# Engineering a nanobody against an S1 RNA binding domain-containing protein

The target is an S1 RNA binding domain-containing protein from Actinomycetes.

Target sequence, possibly a single domain: MDEYAWPAGPEVPEPEAVRRSWAETVVALPVGSHVGGEVIGRQRFGVFIRVEGISNAVALAEITAMPRGMELPPLGAHVEGTVIDHAHHNHQVKIRLPV

Starting nanobody, numbered sequentially along the chain: EVQLVESGGGVVQPGGSLRLSCAASGFTFSDYDMYWYRQAAGIERELIAAIYSGGSTSYVDSVKGRFTISRDNSENTMYLQMNSLRAEDTGLYYCARNDFTPWSWDSDDFAIWGQGTLVTVSS

A model of the two together, with the target as the first chain:
Amino acid sequence: MDEYAWPAGPEVPEPEAVRRSWAETVVALPVGSHVGGEVIGRQRFGVFIRVEGISNAVALAEITAMPRGMELPPLGAHVEGTVIDHAHHNHQVKIRLPV
Amino acid sequence: EVQLVESGGGVVQPGGSLRLSCAASGFTFSDYDMYWYRQAAGIERELIAAIYSGGSTSYVDSVKGRFTISRDNSENTMYLQMNSLRAEDTGLYYCARNDFTPWSWDSDDFAIWGQGTLVTVSS
């Protein structure tokens, strides 16, 4: 099917809600912490993830933060990774996916 | 107006080194994640390295250990130190300010690019 897609549908958090929750998200997901979630978007640069267990948190795993030879996870896949940075300007958690 | 200007490209022999620079203007540089891409002839641009606003870095495996991305927020400049260069590293190198979010689907302008600097690795 379509290999690349932007996030769409009801599981994508509203941008205002993500922004309002950002301070709480940063506290809940410090750098180095474990994070899991579902792939809600897939692009050539990486995958967008709806963080499980935390309301209104979105993560991005870029291809530079994935293991050698790893195919981009498909839409709907469950993934787990490690928080590597917080993008405060657009309220995204940056994560690295393990082998 | 947001502008990114790459420099430092050139011709080197295999095993050589180059340091690329990306001068940024028109935005609060320290707030943004910054990226290096490269493009070999006939191939789409490839993301190769990222440096995040918090200082963390990431690399694709093909450059990891050979390339080092860094930034100097006081000079609004990002760098790419390239060591142990190989013929496969030949291409145009672009810096980018990516601002992709889940809600970016209706805009082509969230990625801002420089014009590129050419790196040629040949014997």

Every structure described here, and every gain, loss or lack of effect, is computed rather than measured.

## Step 1. Position 102

The binder receives phenylalanine in place of Pro102, a CDR3 residue that rests against the target's Pro7, Phe48 and Val58. The change is predicted to be harmless, and the starting design remains the baseline. The new ring keeps Val58 but trades the other partners for target Val18, apparently an even exchange of nonpolar contacts.

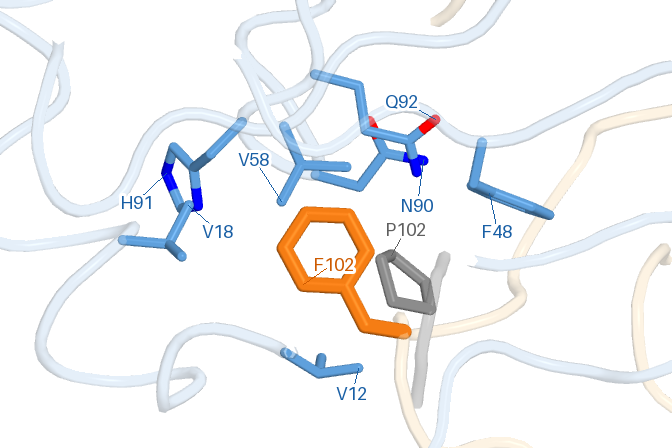
Phenylalanine (orange) in place of Pro102 (gray), with target residues including Val18, Phe48 and Val58 in blue. In every panel, a dashed line is a polar contact in that particular model; the text goes by what most predictions agree on, which may be fewer bonds.

## Step 2. Positions 52, 56 and 105

This step puts tryptophan in place of Tyr52, valine in place of Ser56 and tyrosine in place of Trp105. In CDR2, Tyr52 hydrogen-bonds to the target's Glu62 and lies against its Ile84, Asp85 and Lys94, while Ser56 bonds to the Ile84 backbone. In CDR3, Trp105 touches target Trp6.

The variant is predicted to bind far more weakly and is dropped. It cannot be placed reliably on the target. Tryptophan may be too bulky for position 52, but no single change can be blamed.

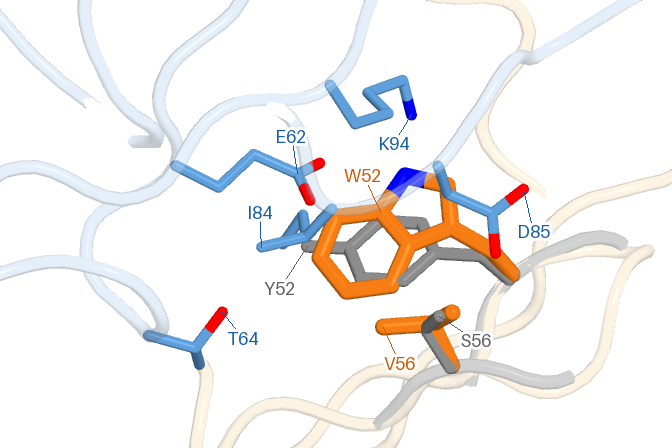
Tryptophan in place of Tyr52 and valine in place of Ser56, overlaid on the baseline pose near target Glu62 and Ile84.

## Step 3. Positions 35, 52 and 58

Next come lysine in place of Tyr35, glutamate in place of Tyr52 and valine in place of Ser58. Both tyrosines contact target Glu62 and Lys94, Tyr35 doing so from CDR1. Ser58, in CDR2, touches the target's Thr64 and Ala65 and hydrogen-bonds to its Arg96.

The calculation strongly disfavors the combination, and the baseline stands. No dependable binding geometry emerges, perhaps because two aromatic rings give way to charges that are costly to bury.

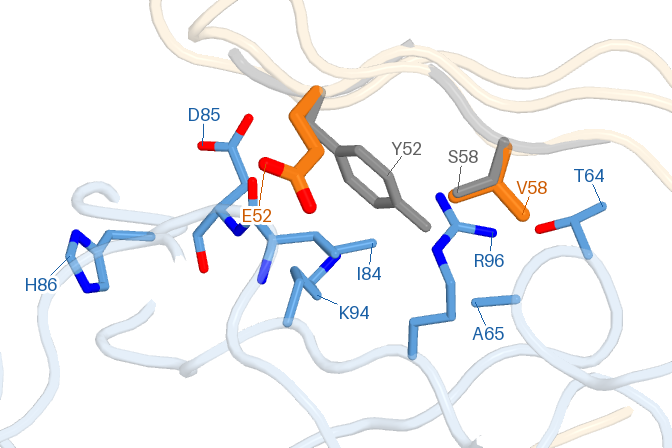
Glutamate in place of Tyr52 and valine in place of Ser58, overlaid on the baseline pose near target Thr64, Lys94 and Arg96.

## Step 4. Position 58

The only change is aspartate in place of Ser58, the hydrogen-bond partner of target Arg96. This design is predicted to bind worse and is set aside. Although aspartate could in principle pair with arginine, the model finds no convincing arrangement. Stripping water from a charge beside target Thr64 and Ala65 may cost more than the pairing returns.

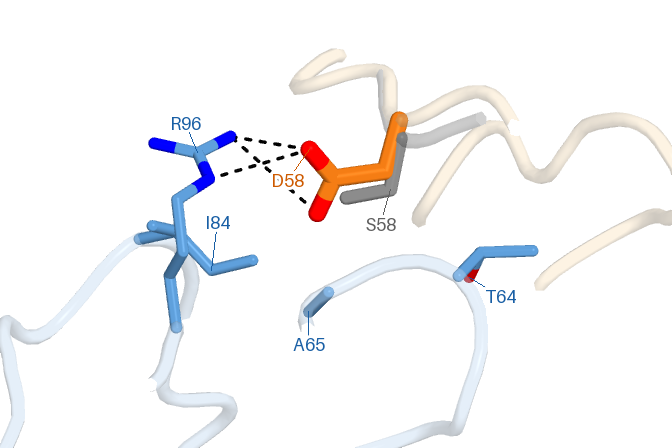
Aspartate in place of Ser58, with target Thr64, Ala65 and Arg96.

## Step 5. Position 105

Aspartate goes in place of Trp105, whose ring leans on target Trp6. Predicted binding is about the same, so the baseline is retained. Aspartate scarcely reaches Trp6, but the binder's Asp106 now hydrogen-bonds to that residue and its Phe110 settles against it, probably compensating for the lost ring.

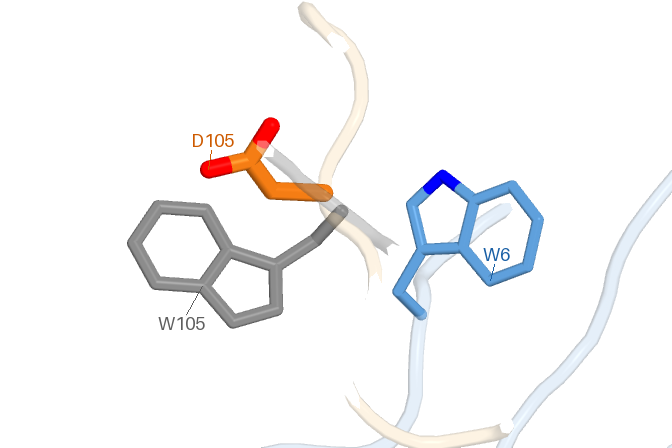
Aspartate in place of Trp105, with target Trp6.

## Step 6. Position 105

With leucine in place of Trp105, the same contact with target Trp6 is at stake. The change is predicted to be harmless and is not adopted. Leucine only grazes Trp6, and a few hydrogen bonds disappear elsewhere, while binder Phe110 meets target Trp6 and Phe45. Neighboring residues again seem able to cover this patch.

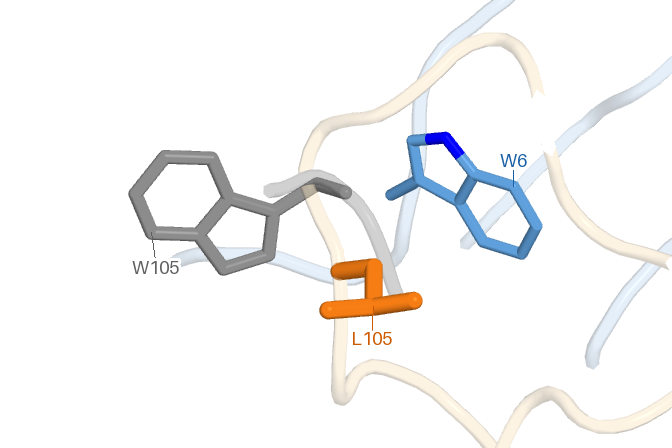
Leucine in place of Trp105, with target Trp6.

## Step 7. Position 52

Here isoleucine stands in place of Tyr52, which contacts target Glu62, Ile84, Asp85 and Lys94. The change is predicted to be very harmful and is discarded. The bound position becomes uncertain. A branched aliphatic side chain offers neither a flat ring nor a hydroxyl for Glu62, and this site likely depends on one or both.

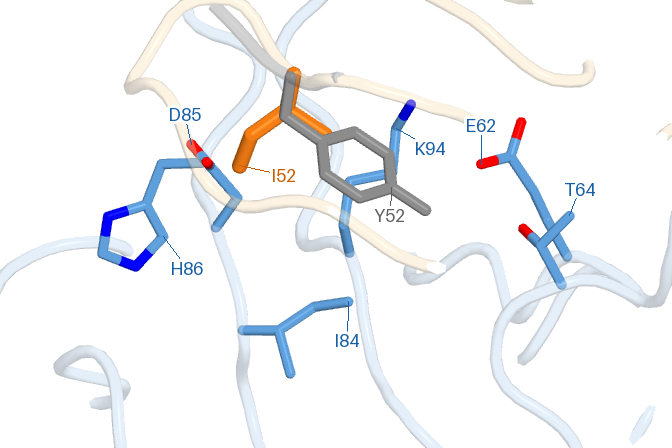
Isoleucine in place of Tyr52, overlaid on the baseline pose near target Glu62, Ile84 and Lys94.

## Step 8. Position 100

CDR3 takes leucine in place of Phe100, which touches target Phe45 and bonds through its backbone to target Gln92. The calculation shows no clear preference, leaving the baseline unchanged. Leucine preserves both contacts and adds target Trp6 and a backbone bond to target Asn90, while CDR2 loses some contact. An aromatic ring appears unnecessary here.

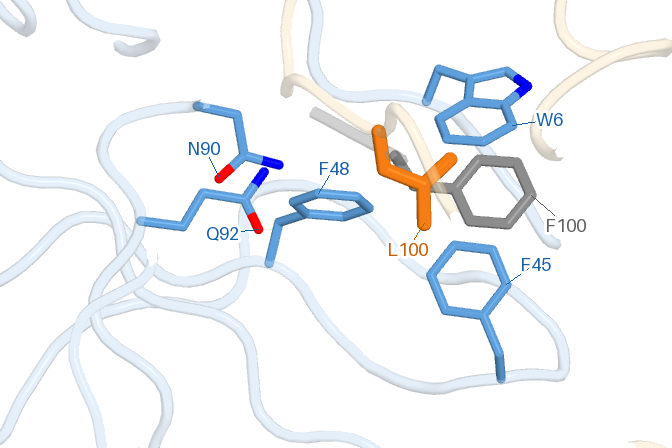
Leucine in place of Phe100, with target Trp6, Phe45, Asn90 and Gln92.

## Step 9. Position 33

CDR1 takes glutamate in place of Asp33, which forms a salt bridge with target Lys94. The variant is predicted to bind far more tightly and becomes the baseline. Glutamate keeps the bridge, lies against target Lys94 and His89, and hydrogen-bonds to the histidine. The reach of its extra methylene plausibly outweighs the hydrogen bonds lost by binder Asp31 and Tyr35.

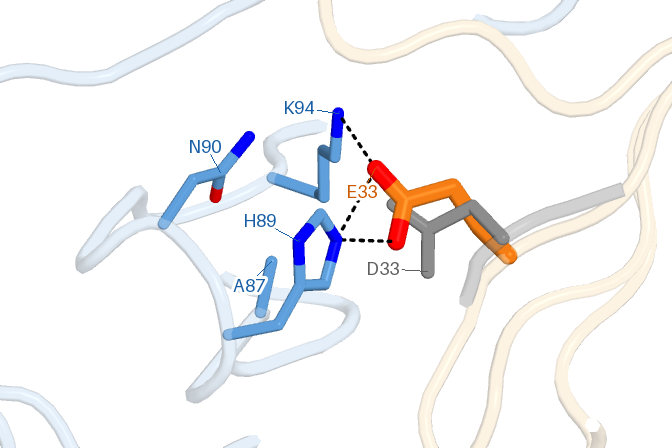
Glutamate in place of Asp33, with target His89 and Lys94.

## Step 10. Position 53

Valine is tried in place of Ser53, a CDR2 residue that only brushes target Asp85 and His86. Predicted binding is much worse, so serine stays. No trustworthy complex results, and serine's sparse contacts do not explain why. A branched side chain might distort the loop next to binder Tyr52.

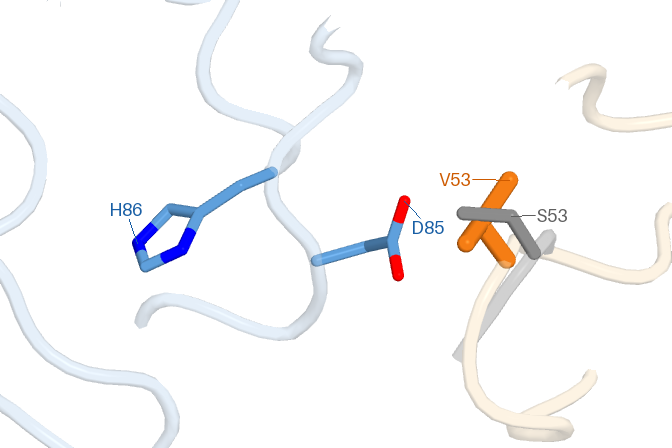
Valine in place of Ser53, overlaid on the baseline pose near target Asp85 and His86.

## Step 11. Positions 33, 100 and 103

This step puts aspartate back in place of Glu33, asparagine in place of Phe100 and tyrosine in place of Trp103. In the baseline, Glu33 engages target His89 and Lys94, and Phe100 contacts target Trp6, Phe45 and Gln92. Trp103, also in CDR3, rests on the target's Pro15 and Val18 and bonds to its Pro13 backbone.

The combination is favored by the calculation and becomes the baseline. Asp33 retains the salt bridge, and binder Tyr35 regains its bond to target Lys94. Asn100 touches the target's Trp6 and Phe48 and hydrogen-bonds to its Gln92 and, through the binder backbone, Asn90. Tyr103 bonds to target Glu16. These polar CDR3 contacts may account for the gain, but the changes are not tested separately in this baseline.

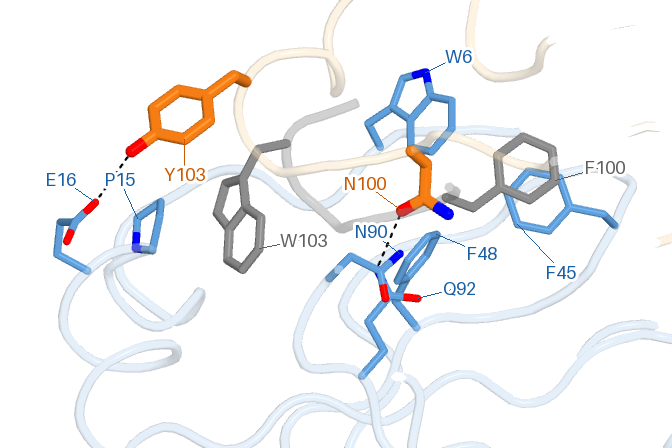
Asparagine in place of Phe100 and tyrosine in place of Trp103, with target Trp6, Glu16, Phe48 and Gln92.

## Step 12. Position 56

Tyrosine goes in place of Ser56, which hydrogen-bonds to the backbone of target Ile84. The change is predicted to be helpful and is carried forward. The ring now lies against Ile84, while binder Ser58 switches its hydrogen bond from target Arg96 to target Thr64. Covering the nonpolar isoleucine is probably worth more than the bond given up.

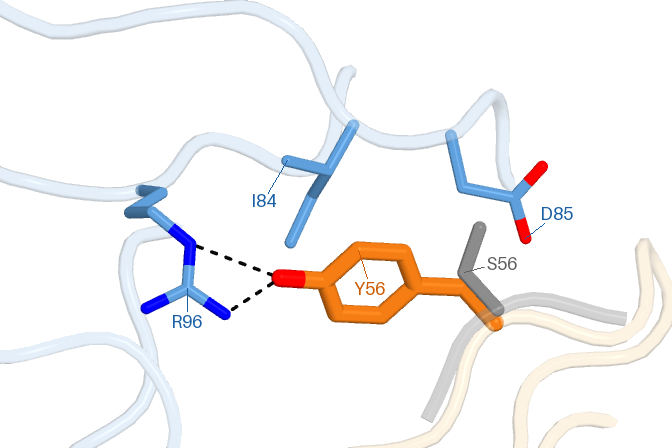
Tyrosine in place of Ser56, with target Ile84, Asp85 and Arg96.

## Step 13. Position 58

The binder receives asparagine in place of Ser58, now bonded to target Thr64. It is predicted to bind about equally well, and serine is kept. Asparagine touches the target's Thr64 and Ala65 and bonds to its Arg96, while binder Gly54 loses a bond to target Asp85. The site seems to tolerate small, neutral polar residues.

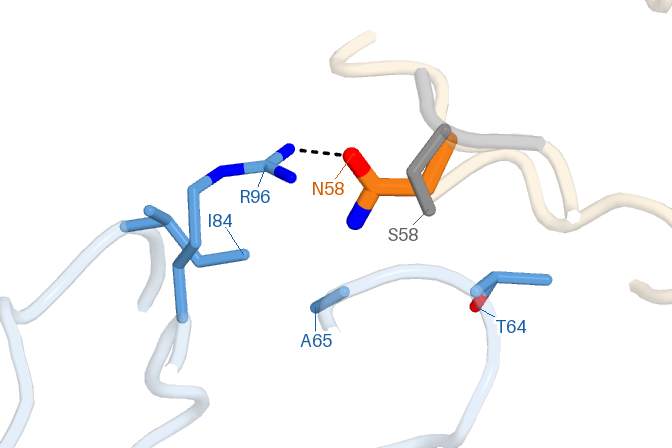
Asparagine in place of Ser58, with target Thr64, Ala65 and Arg96.

## Step 14. Positions 52, 56 and 98

The changes are phenylalanine in place of Tyr52, lysine in place of Tyr56 and aspartate in place of Asn98. Both tyrosines cover target Ile84, and Tyr52 also bonds to target Glu62. Asn98, in CDR3, lies at the fringe of target Phe45 and His89.

The set is predicted to be very harmful and is rejected. No well-defined complex is found. Phenylalanine lacks the hydroxyl for Glu62, but either new charge could also be responsible.

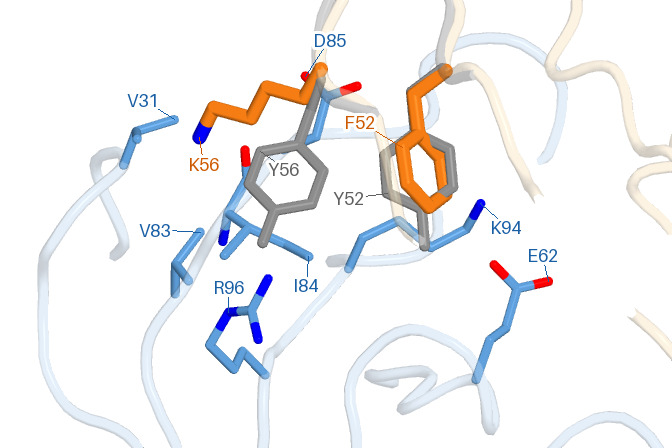
Phenylalanine in place of Tyr52 and lysine in place of Tyr56, overlaid on the baseline pose near target Glu62 and Ile84.

## Step 15. Position 98

Isoleucine is tried in place of Asn98, which has only glancing contact with target Phe45 and His89. Much weaker binding is predicted, and the baseline holds. Isoleucine finds no lasting partner. Contacts rearrange elsewhere, with binder Asp33 leaving target His89 and binder Tyr35 losing its bond to target Lys94. Asparagine may therefore act indirectly, by supporting loop shape.

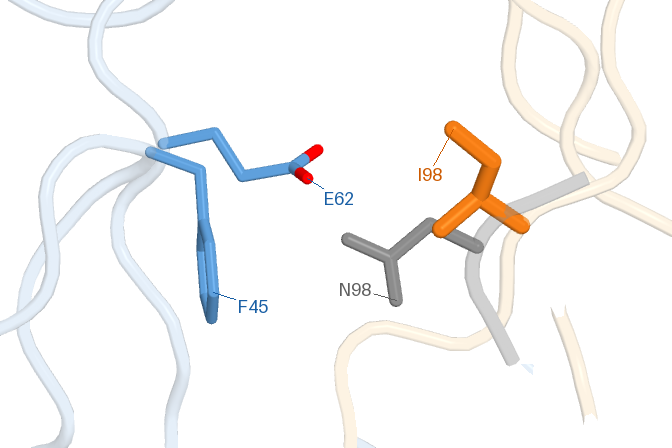
Isoleucine in place of Asn98, with target Phe45 and Glu62.

## Step 16. Positions 58, 105 and 110

This step combines tyrosine in place of Ser58, valine in place of Trp105 and tyrosine in place of Phe110. Ser58 bonds to target Thr64. In CDR3, Trp105 now covers target Trp6, Pro7 and Phe48, and Phe110 meets target Trp6 and Phe45.

The variant is strongly disfavored by the calculation and is not kept. The binder shifts on the target: Tyr58 still touches Thr64, but Val105 hardly reaches Trp6 and Tyr110 has no consistent partner. Changing positions 105 and 110 together may remove the compensation seen earlier, though bulk at 58 could also contribute.

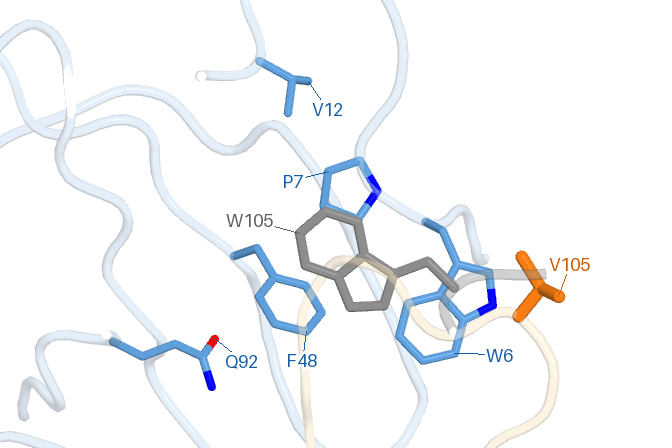
Valine in place of Trp105, with target Trp6, Pro7 and Phe48.

## Step 17. Position 52

Asparagine goes in place of Tyr52, which still bonds to the target's Glu62 and rests on its Ile84, Asp85 and Lys94. The design is predicted to bind far worse, so tyrosine remains. The model cannot settle on a binding mode. Asparagine can donate hydrogen bonds but is probably too short to span this site.

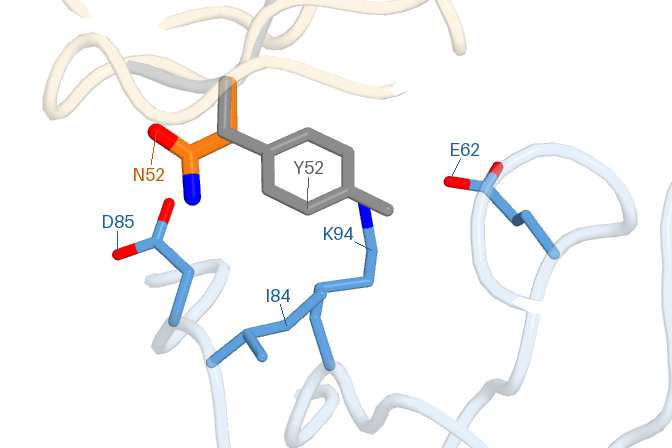
Asparagine in place of Tyr52, overlaid on the baseline pose near target Glu62, Ile84 and Lys94.

## What the target wants from a binder

The best design comes from step 12 and is predicted to bind far better than the start. It carries tyrosine in place of Ser56, asparagine in place of Phe100 and tyrosine in place of Trp103.

Final sequence: EVQLVESGGGVVQPGGSLRLSCAASGFTFSDYDMYWYRQAAGIERELIAAIYSGGYTSYVDSVKGRFTISRDNSENTMYLQMNSLRAEDTGLYYCARNDNTPYSWDSDDFAIWGQGTLVTVSS

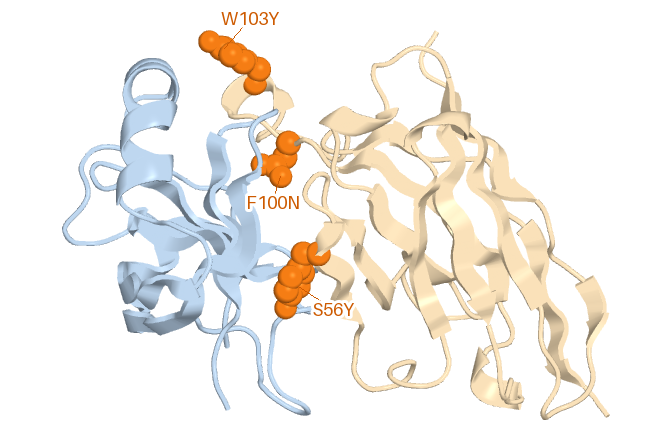
The final complex, with the target pale blue, the binder pale orange and side chains that differ from the start as orange spheres.

The predictions favor binder tyrosines at 35 and 52 around target Glu62 and Lys94, and another at 56 over target Ile84. They favor an acid at 33 to pair with Lys94: glutamate does much better as a single change, although the final design has aspartate. Position 58 suits a small, neutral polar side chain.

In CDR3, the favored design covers the target's aromatic Trp6, Phe45 and Phe48 with Asn100, Trp105 and Phe110, though Asn100 and Tyr103 are supported only as part of a combination. The framework adds untested contacts: binder Glu44 and Asp61 pair with target Arg44 and Arg68, and binder Leu47 and Val60 rest on target Ile63 and Thr64.

The predictions argue against replacing binder Tyr52, putting aspartate at 58, or combining a large residue at 58 with changes to both Trp105 and Phe110. They also disfavor branched nonpolar residues at 53 and 98, even though these positions hardly touch the target.